The target was a MaoC-like domain-containing protein from Rhodospirillales, and the binder was a nanobody, which reaches its target mainly through three variable loops, CDR1 to CDR3. The chemical problem was a mixed surface. On the target, acidic E102, D120 and D129 lay close to basic R106 and K108, with greasy V14, V18, V19, A20, I124, L126 and L131 in between. A binder therefore had to match charges of both signs without leaving the hydrophobic patches uncovered. The structures and the binding outcomes below were all computed; no measured affinity stands behind any of them.

Residues are numbered sequentially along each chain, so the nanobody numbers do not follow an antibody scheme.

Target sequence: MSSAVAAYTFDQLVPGQVVAFEHTITEAEIDAFSALSGDISPLHISDEFAHDLGFPGRVAHGALMTALVSRLFGVHLPGRYCLVQSLAMTYLVPVHAGDRLELSARVKQLSEAVRSFSADVGVIRLADDVLVARGKAQIGFTA

Starting nanobody, the first reference: QVQLQESGGGLVQPGGSLRLSCAASGTSYRLKYMGWYRQAPGKERELVASIDRISDIEYAESVEGRFTISRDNVKNTLYLQMNSLKPEDTAMYYCRDMLRNSWGQGTQVTVSS

### R53->W

R53 sat in CDR2. In the reference its side chain packed on the target's I124 and D129, formed a salt bridge with D129 and hydrogen-bonded to that residue's backbone. If tested, the R53->W mutant should come out far behind the reference, which was kept. The model gave no trustworthy placement for W53, so its new contacts are unknown. A likely factor is that tryptophan has no positive charge to offer D129.

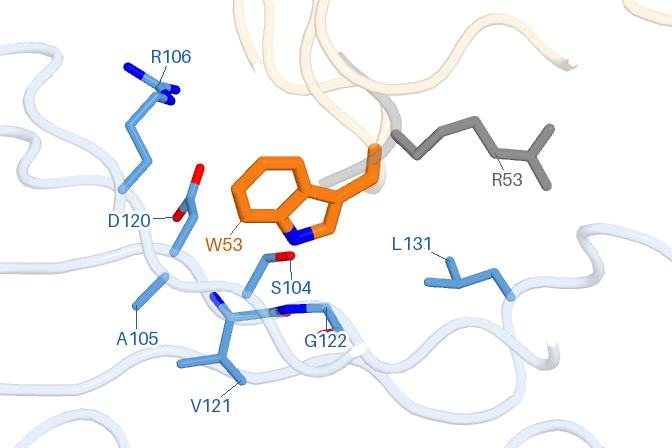
R53->W in close-up, with the old side chain in gray, the new one in orange and target residues, including R106, D120 and L131, in blue. Only one of the repeated predictions is pictured each time, with dashes for its possible hydrogen bonds; only those that persist from model to model count as bonds in the text.

### D52->W

D52, also in CDR2, formed a salt bridge with the target's R106. In our computational screen, D52->W was predicted to weaken binding by a clear margin, and the reference stayed. Again the modelled position was too uncertain to read contacts from. The replacement removed a negative charge and added a good deal of bulk, and either change may have hurt.

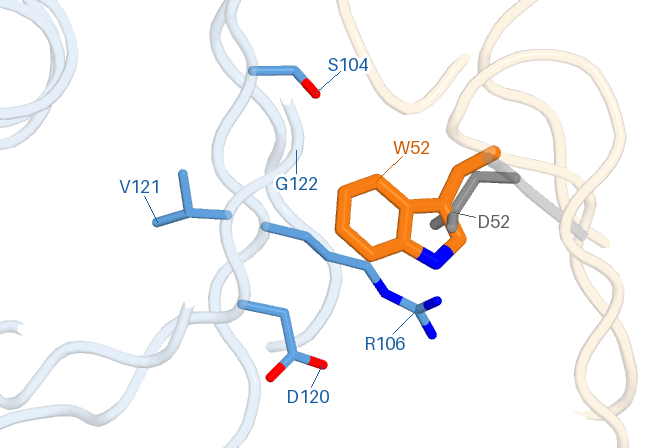
D52->W beside the target's S104, R106, D120, V121 and G122.

### S50->A/D52->I/E58->R

All three positions were in CDR2 and faced the target's basic residues. S50 hydrogen-bonded to R106, D52 formed a salt bridge with R106, and E58 paired with R106 and K108 while lying near the like-charged D120. Carrying the three replacements, the complex appeared far less stable than the reference in the model, so they were dropped. No reliable contacts emerged for the new residues. E58->R probably set positive charge against positive charge, but the trial cannot separate its effect from the other two.

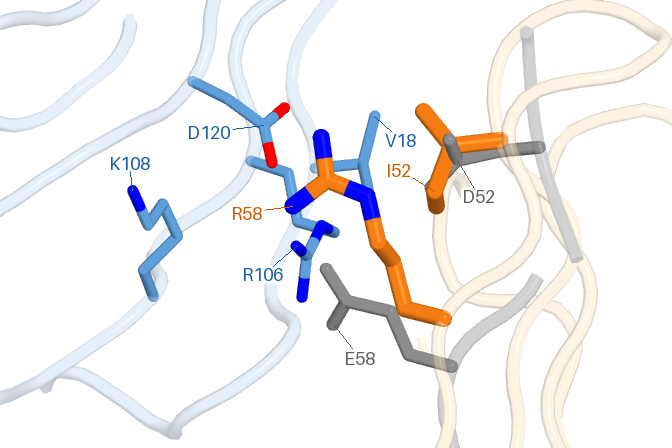
D52->I and E58->R near the target's V18, R106, K108 and D120.

### Y33->R

Y33 in CDR1 packed on the target's V18, E102 and S104, and hydrogen-bonded to E102 and S104. The Y33->R mutant was predicted to underperform the reference by a wide margin and was not carried forward. R33 could not be placed with confidence. Arginine could in principle have suited acidic E102, so the loss of the aromatic ring is the likelier problem.

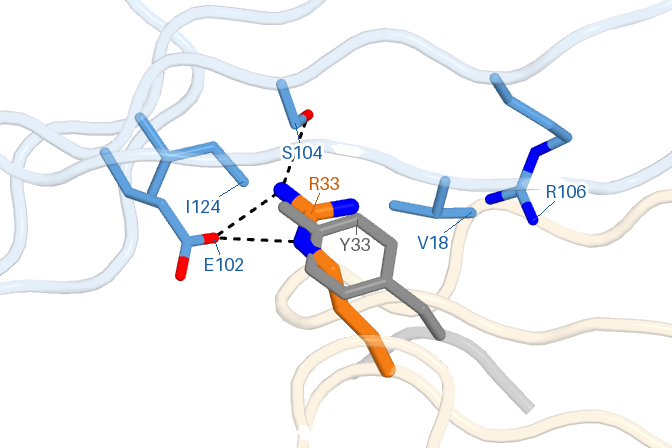
Y33->R with the target's V18, E102, S104, R106 and I124.

### I54->Q

I54, in CDR2, was the loop's greasy contact, packing on the target's S104, A105, R106, D120, V121 and G122. Compared with the reference, I54->Q was modelled as giving much looser binding, and the reference was unchanged. Where Q54 would settle remained unclear. Glutamine is polar, and was probably a poor substitute for a hydrophobic side chain here.

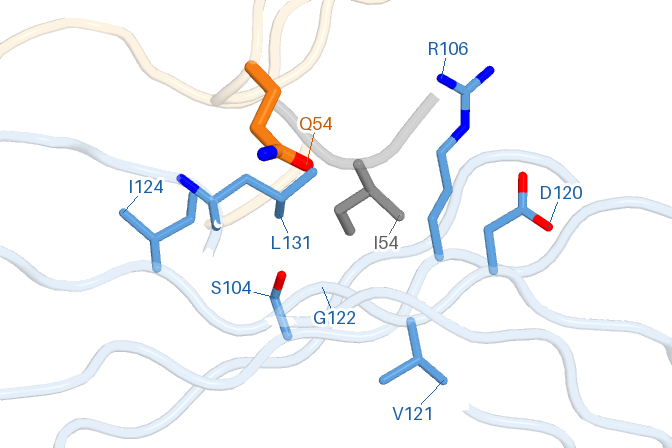
I54->Q, laid onto the earlier design's pose, near the target's S104, R106, V121, I124 and L131.

### Y33->L

This mutant returned to Y33, which still packed on the target's V18, E102 and S104 and hydrogen-bonded to the latter two. Following Y33->L, the nanobody was predicted to bind the target far more weakly, and the replacement was discarded. The new contacts could not be read reliably. Leucine is hydrophobic but has neither a ring nor a hydroxyl group, which suggests that greasiness alone did not meet the need.

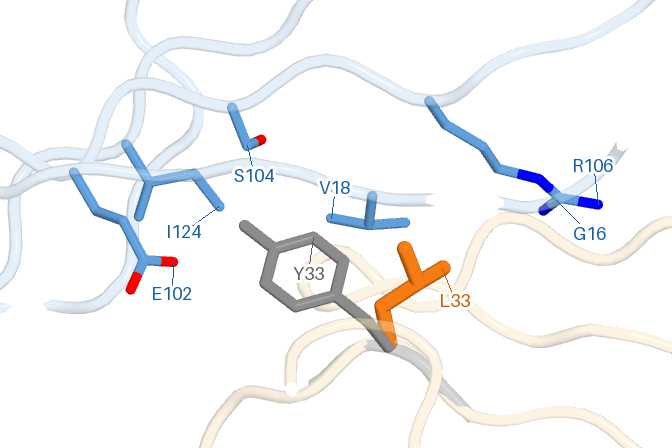
Y33->L, laid onto the earlier design's pose, near the target's G16, V18, E102, S104 and R106.

### M98->N

M98 in CDR3 packed on the target's G16 and R106, and its backbone hydrogen-bonded with the backbone of V18. If tested, M98->N should come out clearly ahead of the reference, and it became the new one. N98 kept the backbone pairing with V18, packed on G16 and V18, and gained a side-chain hydrogen bond to the backbone of G16. That polar contact is a plausible source of the gain. Elsewhere the picture was mixed: S55 now hydrogen-bonded to R106, while S50 lost its own bond there and R53 lost its bond to the backbone of D129.

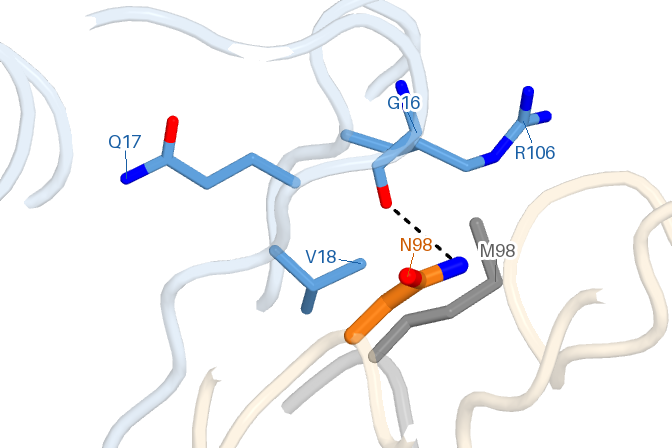
M98->N against the target's G16, Q17, V18 and R106.

### R96->L

R96, near the start of CDR3, packed on the target's V14. In our computational screen, R96->L was predicted to weaken binding severely, so N98 stayed in the reference and L96 did not join it. L96 made no lasting contact with the target. The salt bridge between D52 and the target's R106 also vanished, although I54 picked up packing on I124. Leucine is shorter than arginine and may simply not have reached V14.

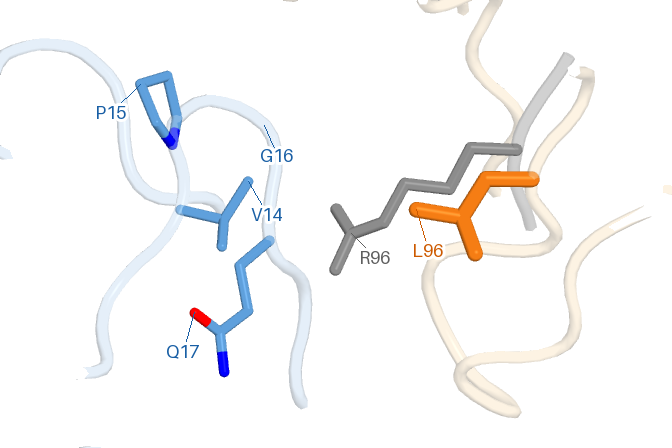
R96->L near the target's V14, P15, G16 and Q17.

### Y33->K/S50->R/S55->T

In the reference, Y33 kept its packing and hydrogen bonds around the target's E102 and S104, S50 had only a marginal contact with R106, and S55 hydrogen-bonded to R106. Carrying all three replacements, the complex was modelled as far less stable than the reference, which stood. None of the new side chains had a dependable position. S50->R probably brought a second positive charge towards R106, but the three effects cannot be told apart.

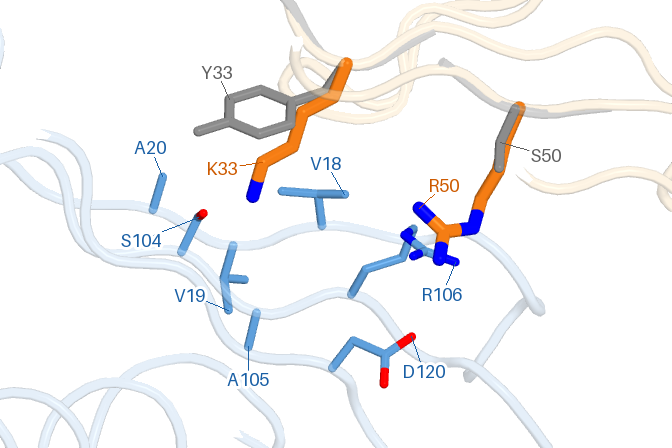
Y33->K and S50->R, laid onto the earlier design's pose, near the target's V18, S104, R106 and D120.

### R53->G/R96->G/L99->F

R53 formed salt bridges with the target's E102 and D129 and packed on I124. In CDR3, R96 packed on V14, and L99 packed on V18, V19 and A20. The triple mutant was predicted to fall far short of the reference in binding the target, and none of it was retained. The nanobody took up a different pose, in which both glycines lacked steady contacts. F99 packed on V121, G122, L131 and R134, and its backbone hydrogen-bonded to S104. Losing two long, charged side chains at once may have loosened the original docking, though L99->F could also have contributed.

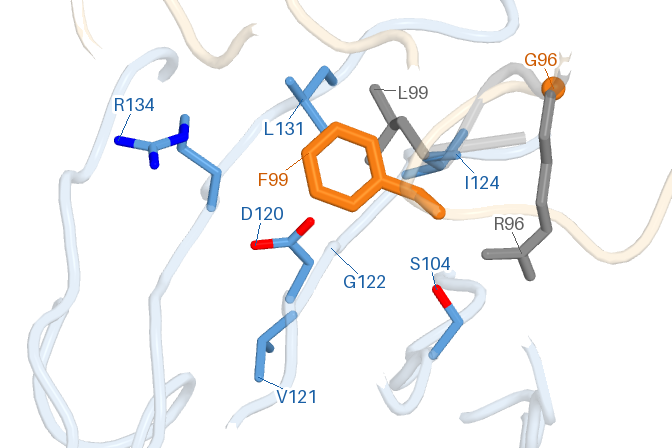
R96->G and L99->F, with the old binder laid onto the new pose, near the target's S104, V121, I124, L131 and R134.

### I57->F

I57 was a CDR2 residue with no steady contact to the target. Compared with the reference, I57->F was predicted to give clearly tighter binding, and F57 was carried forward. F57 made no steady contact either. R53 regained its hydrogen bond to the backbone of the target's D129, while D52 lost its packing on R106. These small shifts do not fully explain the gain; an indirect effect on the loop is possible.

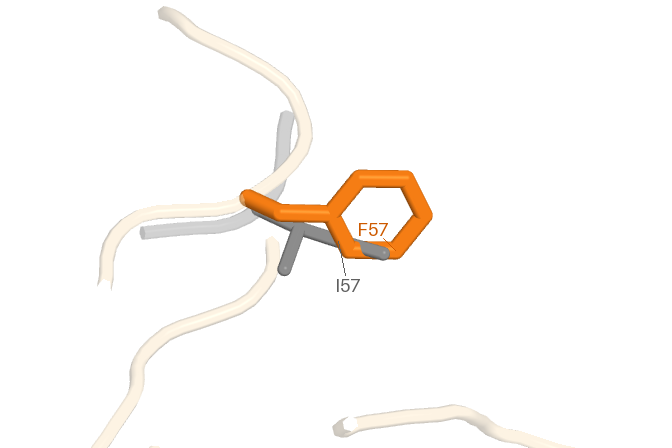
I57->F in CDR2, with no target residue close enough to be drawn.

### K32->R

K32 in CDR1 formed a salt bridge with the target's E102. Following K32->R, the nanobody was predicted to bind the target more weakly, by a clear margin, and lysine was kept. R32 held the salt bridge with E102 and added one with D129, so the contacts do not explain the loss. An extra salt bridge in a model is evidently no guarantee of a better prediction.

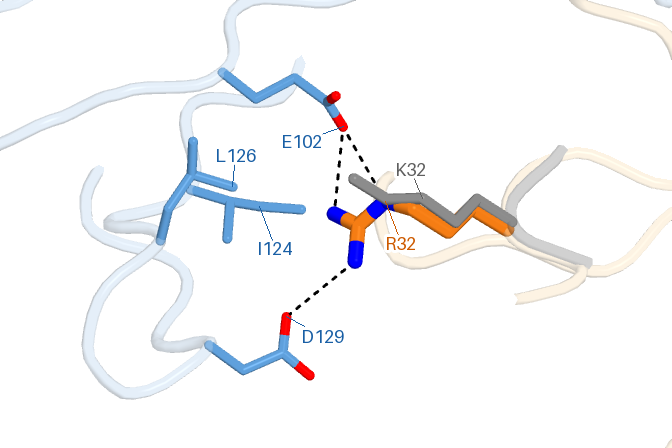
K32->R near the target's E102, I124, L126 and D129.

### D52->Q

D52 still formed its salt bridge with the target's R106. If tested, D52->Q should come out far behind the reference, and it was set aside. Q52 packed on R106 but, being neutral, could not keep the salt bridge. Nearby, R53 lost its hydrogen bond to the backbone of D129, and I54 exchanged packing on S104 and A105 for packing on D129. The lost charge may have contributed, as may these shifts around it.

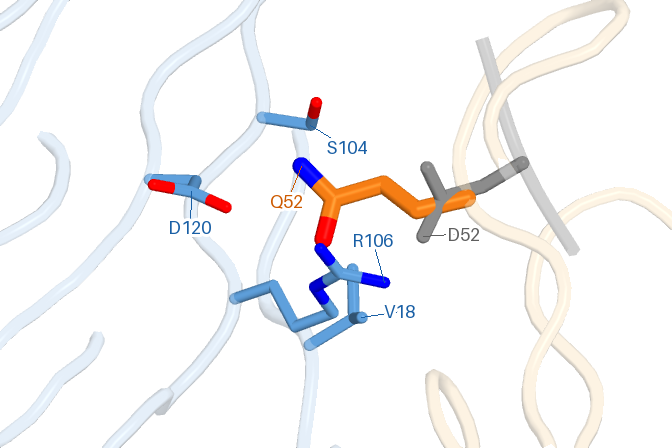
D52->Q near the target's V18, S104, R106 and D120.

### D52->E/E58->D/N98->A

D52 paired with the target's R106. E58 was at this stage notable mainly for lying near the like-charged D120. N98 packed on G16 and V18, hydrogen-bonded to the backbone of G16 and paired with V18 through its own backbone. In our computational screen, this triple mutant was predicted to weaken binding greatly, and the reference stayed as it was. No new contact could be assigned with confidence. Alanine cannot make the side-chain hydrogen bond that N98 made, but the two acid swaps, which kept their charge and changed only length, may also have mattered.

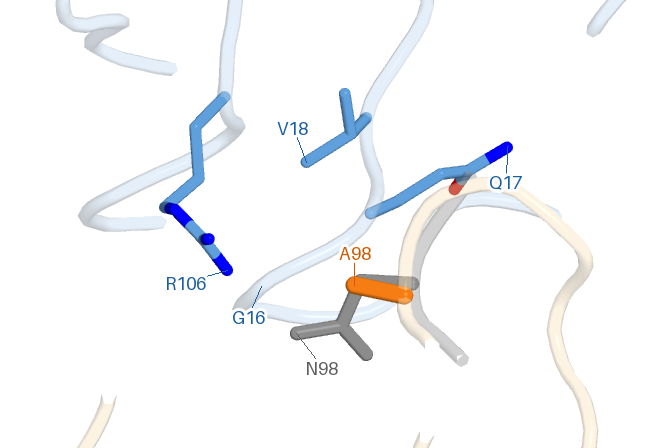
N98->A near the target's G16, Q17, V18 and R106.

### S50->I/N98->S/L99->R

S50 had little contact with the target's R106, N98 held G16 and V18 as before, and L99 packed on V18 and V19. Carrying these three replacements, the complex appeared far less stable than the reference in the model, and all were dropped. I50 packed on R106. S98 still hydrogen-bonded to the backbone of G16 but lost the backbone pairing with V18. R99 formed a salt bridge with E102 and packed on A20, giving up both valines. Putting a charged side chain where a greasy one had covered valines was probably costly, though its share is not isolated.

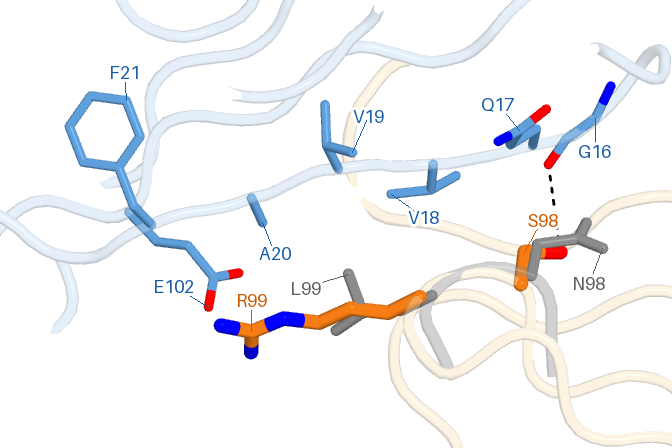
N98->S and L99->R near the target's G16, V18, V19, A20 and E102.

### D52->G/D56->P/R100->N

D52 formed the familiar salt bridge with the target's R106. D56 in CDR2 and R100 in CDR3 had no steady contact with the target. The triple mutant was predicted to outperform the reference clearly, and all three replacements were carried forward. None of the new residues touched the target steadily. Instead, R53 formed a salt bridge with E102 and packed on L126, and Y37 packed on V14. In exchange, Y33 lost its hydrogen bond to S104 and R53 lost its bond to the backbone of D129. The new role of R53 may account for part of the gain, but no single replacement can be credited.

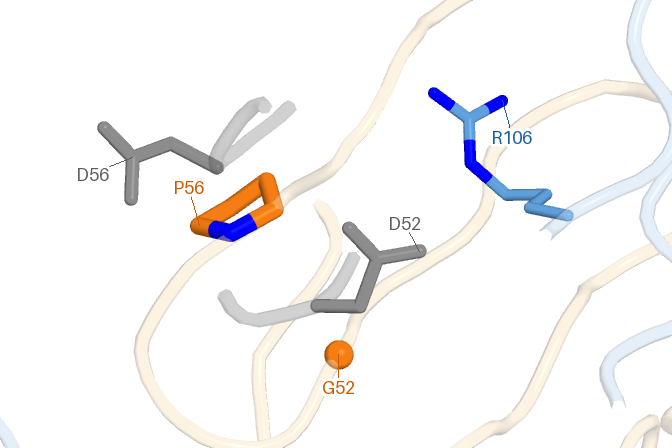
D52->G and D56->P near the target's R106.

### K32->P/I54->F/F57->G

K32 formed its salt bridge with the target's E102, I54 now packed on I124 and D129, and F57 had come to pack on R106. Compared with the reference, the triple mutant was predicted to give far looser binding, and it was rejected. P32 and G57 made no steady contact. F54 packed on D120, V121, G122 and L131. Elsewhere, R53 lost its packing on L126 and N101 its hydrogen bond to Y8. Proline carries no charge to pair with E102, a likely but unproven part of the loss.

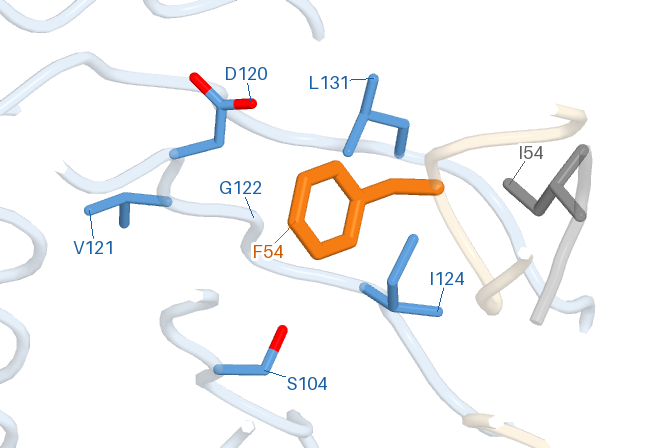
I54->F, with the old binder laid onto the new pose, near the target's S104, D120, V121, I124 and L131.

### N98->Y

N98 hydrogen-bonded to the backbone of the target's G16, packed on G16 and Q17, and paired backbone to backbone with V18. Following N98->Y, the nanobody was predicted to bind the target far more weakly, and asparagine was kept. Y98 still hydrogen-bonded to the backbone of G16 and packed on G16, Q17 and V18, but the backbone pairing was gone. R96 also lost V14, and L99 lost V18. The larger side chain may have pushed CDR3 out of place.

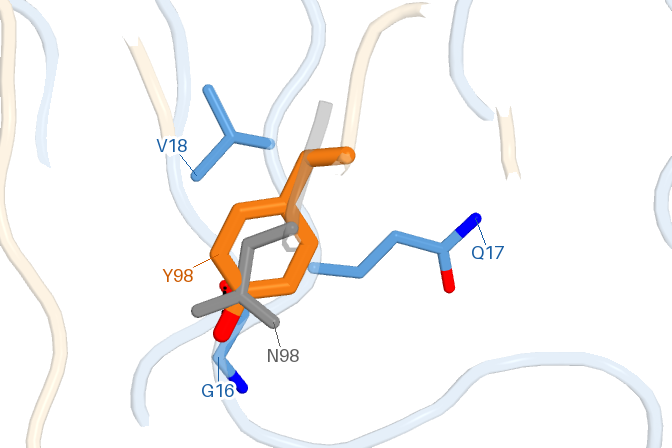
N98->Y near the target's G16, Q17 and V18.

### The best design

The best design overall was the D52->G/D56->P/R100->N mutant, which also carried M98->N and I57->F. It was predicted to bind far more strongly than the starting nanobody.

Final nanobody: QVQLQESGGGLVQPGGSLRLSCAASGTSYRLKYMGWYRQAPGKERELVASIGRISPFEYAESVEGRFTISRDNVKNTLYLQMNSLKPEDTAMYYCRDNLNNSWGQGTQVTVSS

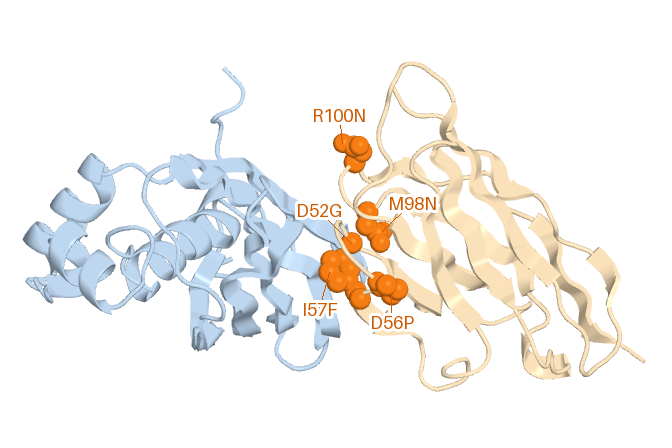
The whole final complex, with the target in pale blue, the binder in pale orange and the side chains that differ from the start shown as orange spheres.

### What this target wants from a binder

The predictions favor a positive charge at nanobody positions 32 and 53, facing the target's acidic E102 and D129. Lysine at 32 did better than arginine, for reasons the contacts do not show. Position 33 favored tyrosine, which combines an aromatic ring with a polar group; arginine and leucine each failed alone, and lysine failed in company. Position 54 favored isoleucine over polar glutamine, while phenylalanine there was tried only alongside other changes.

In CDR3, the predictions favor a small polar asparagine at 98, close to the target's G16 and V18, and tyrosine looked too large. Arginine at 96, lying on V14, was better kept than shortened to leucine. Leucine at 99 suited the patch of V18, V19 and A20, although its replacements were never tested alone.

An acid at 58 can pair with the target's R106 and K108, and reversing its charge looks unwise, on the evidence of one combined trial. Position 52 is less settled: tryptophan and glutamine were predicted to hurt, yet glycine was accepted together with two other changes. Positions 56, 57 and 100 show that residues with little or no direct contact can still matter. The main things to avoid are bulk at 98, loss of the ring at 33 and loss of positive charge at 53.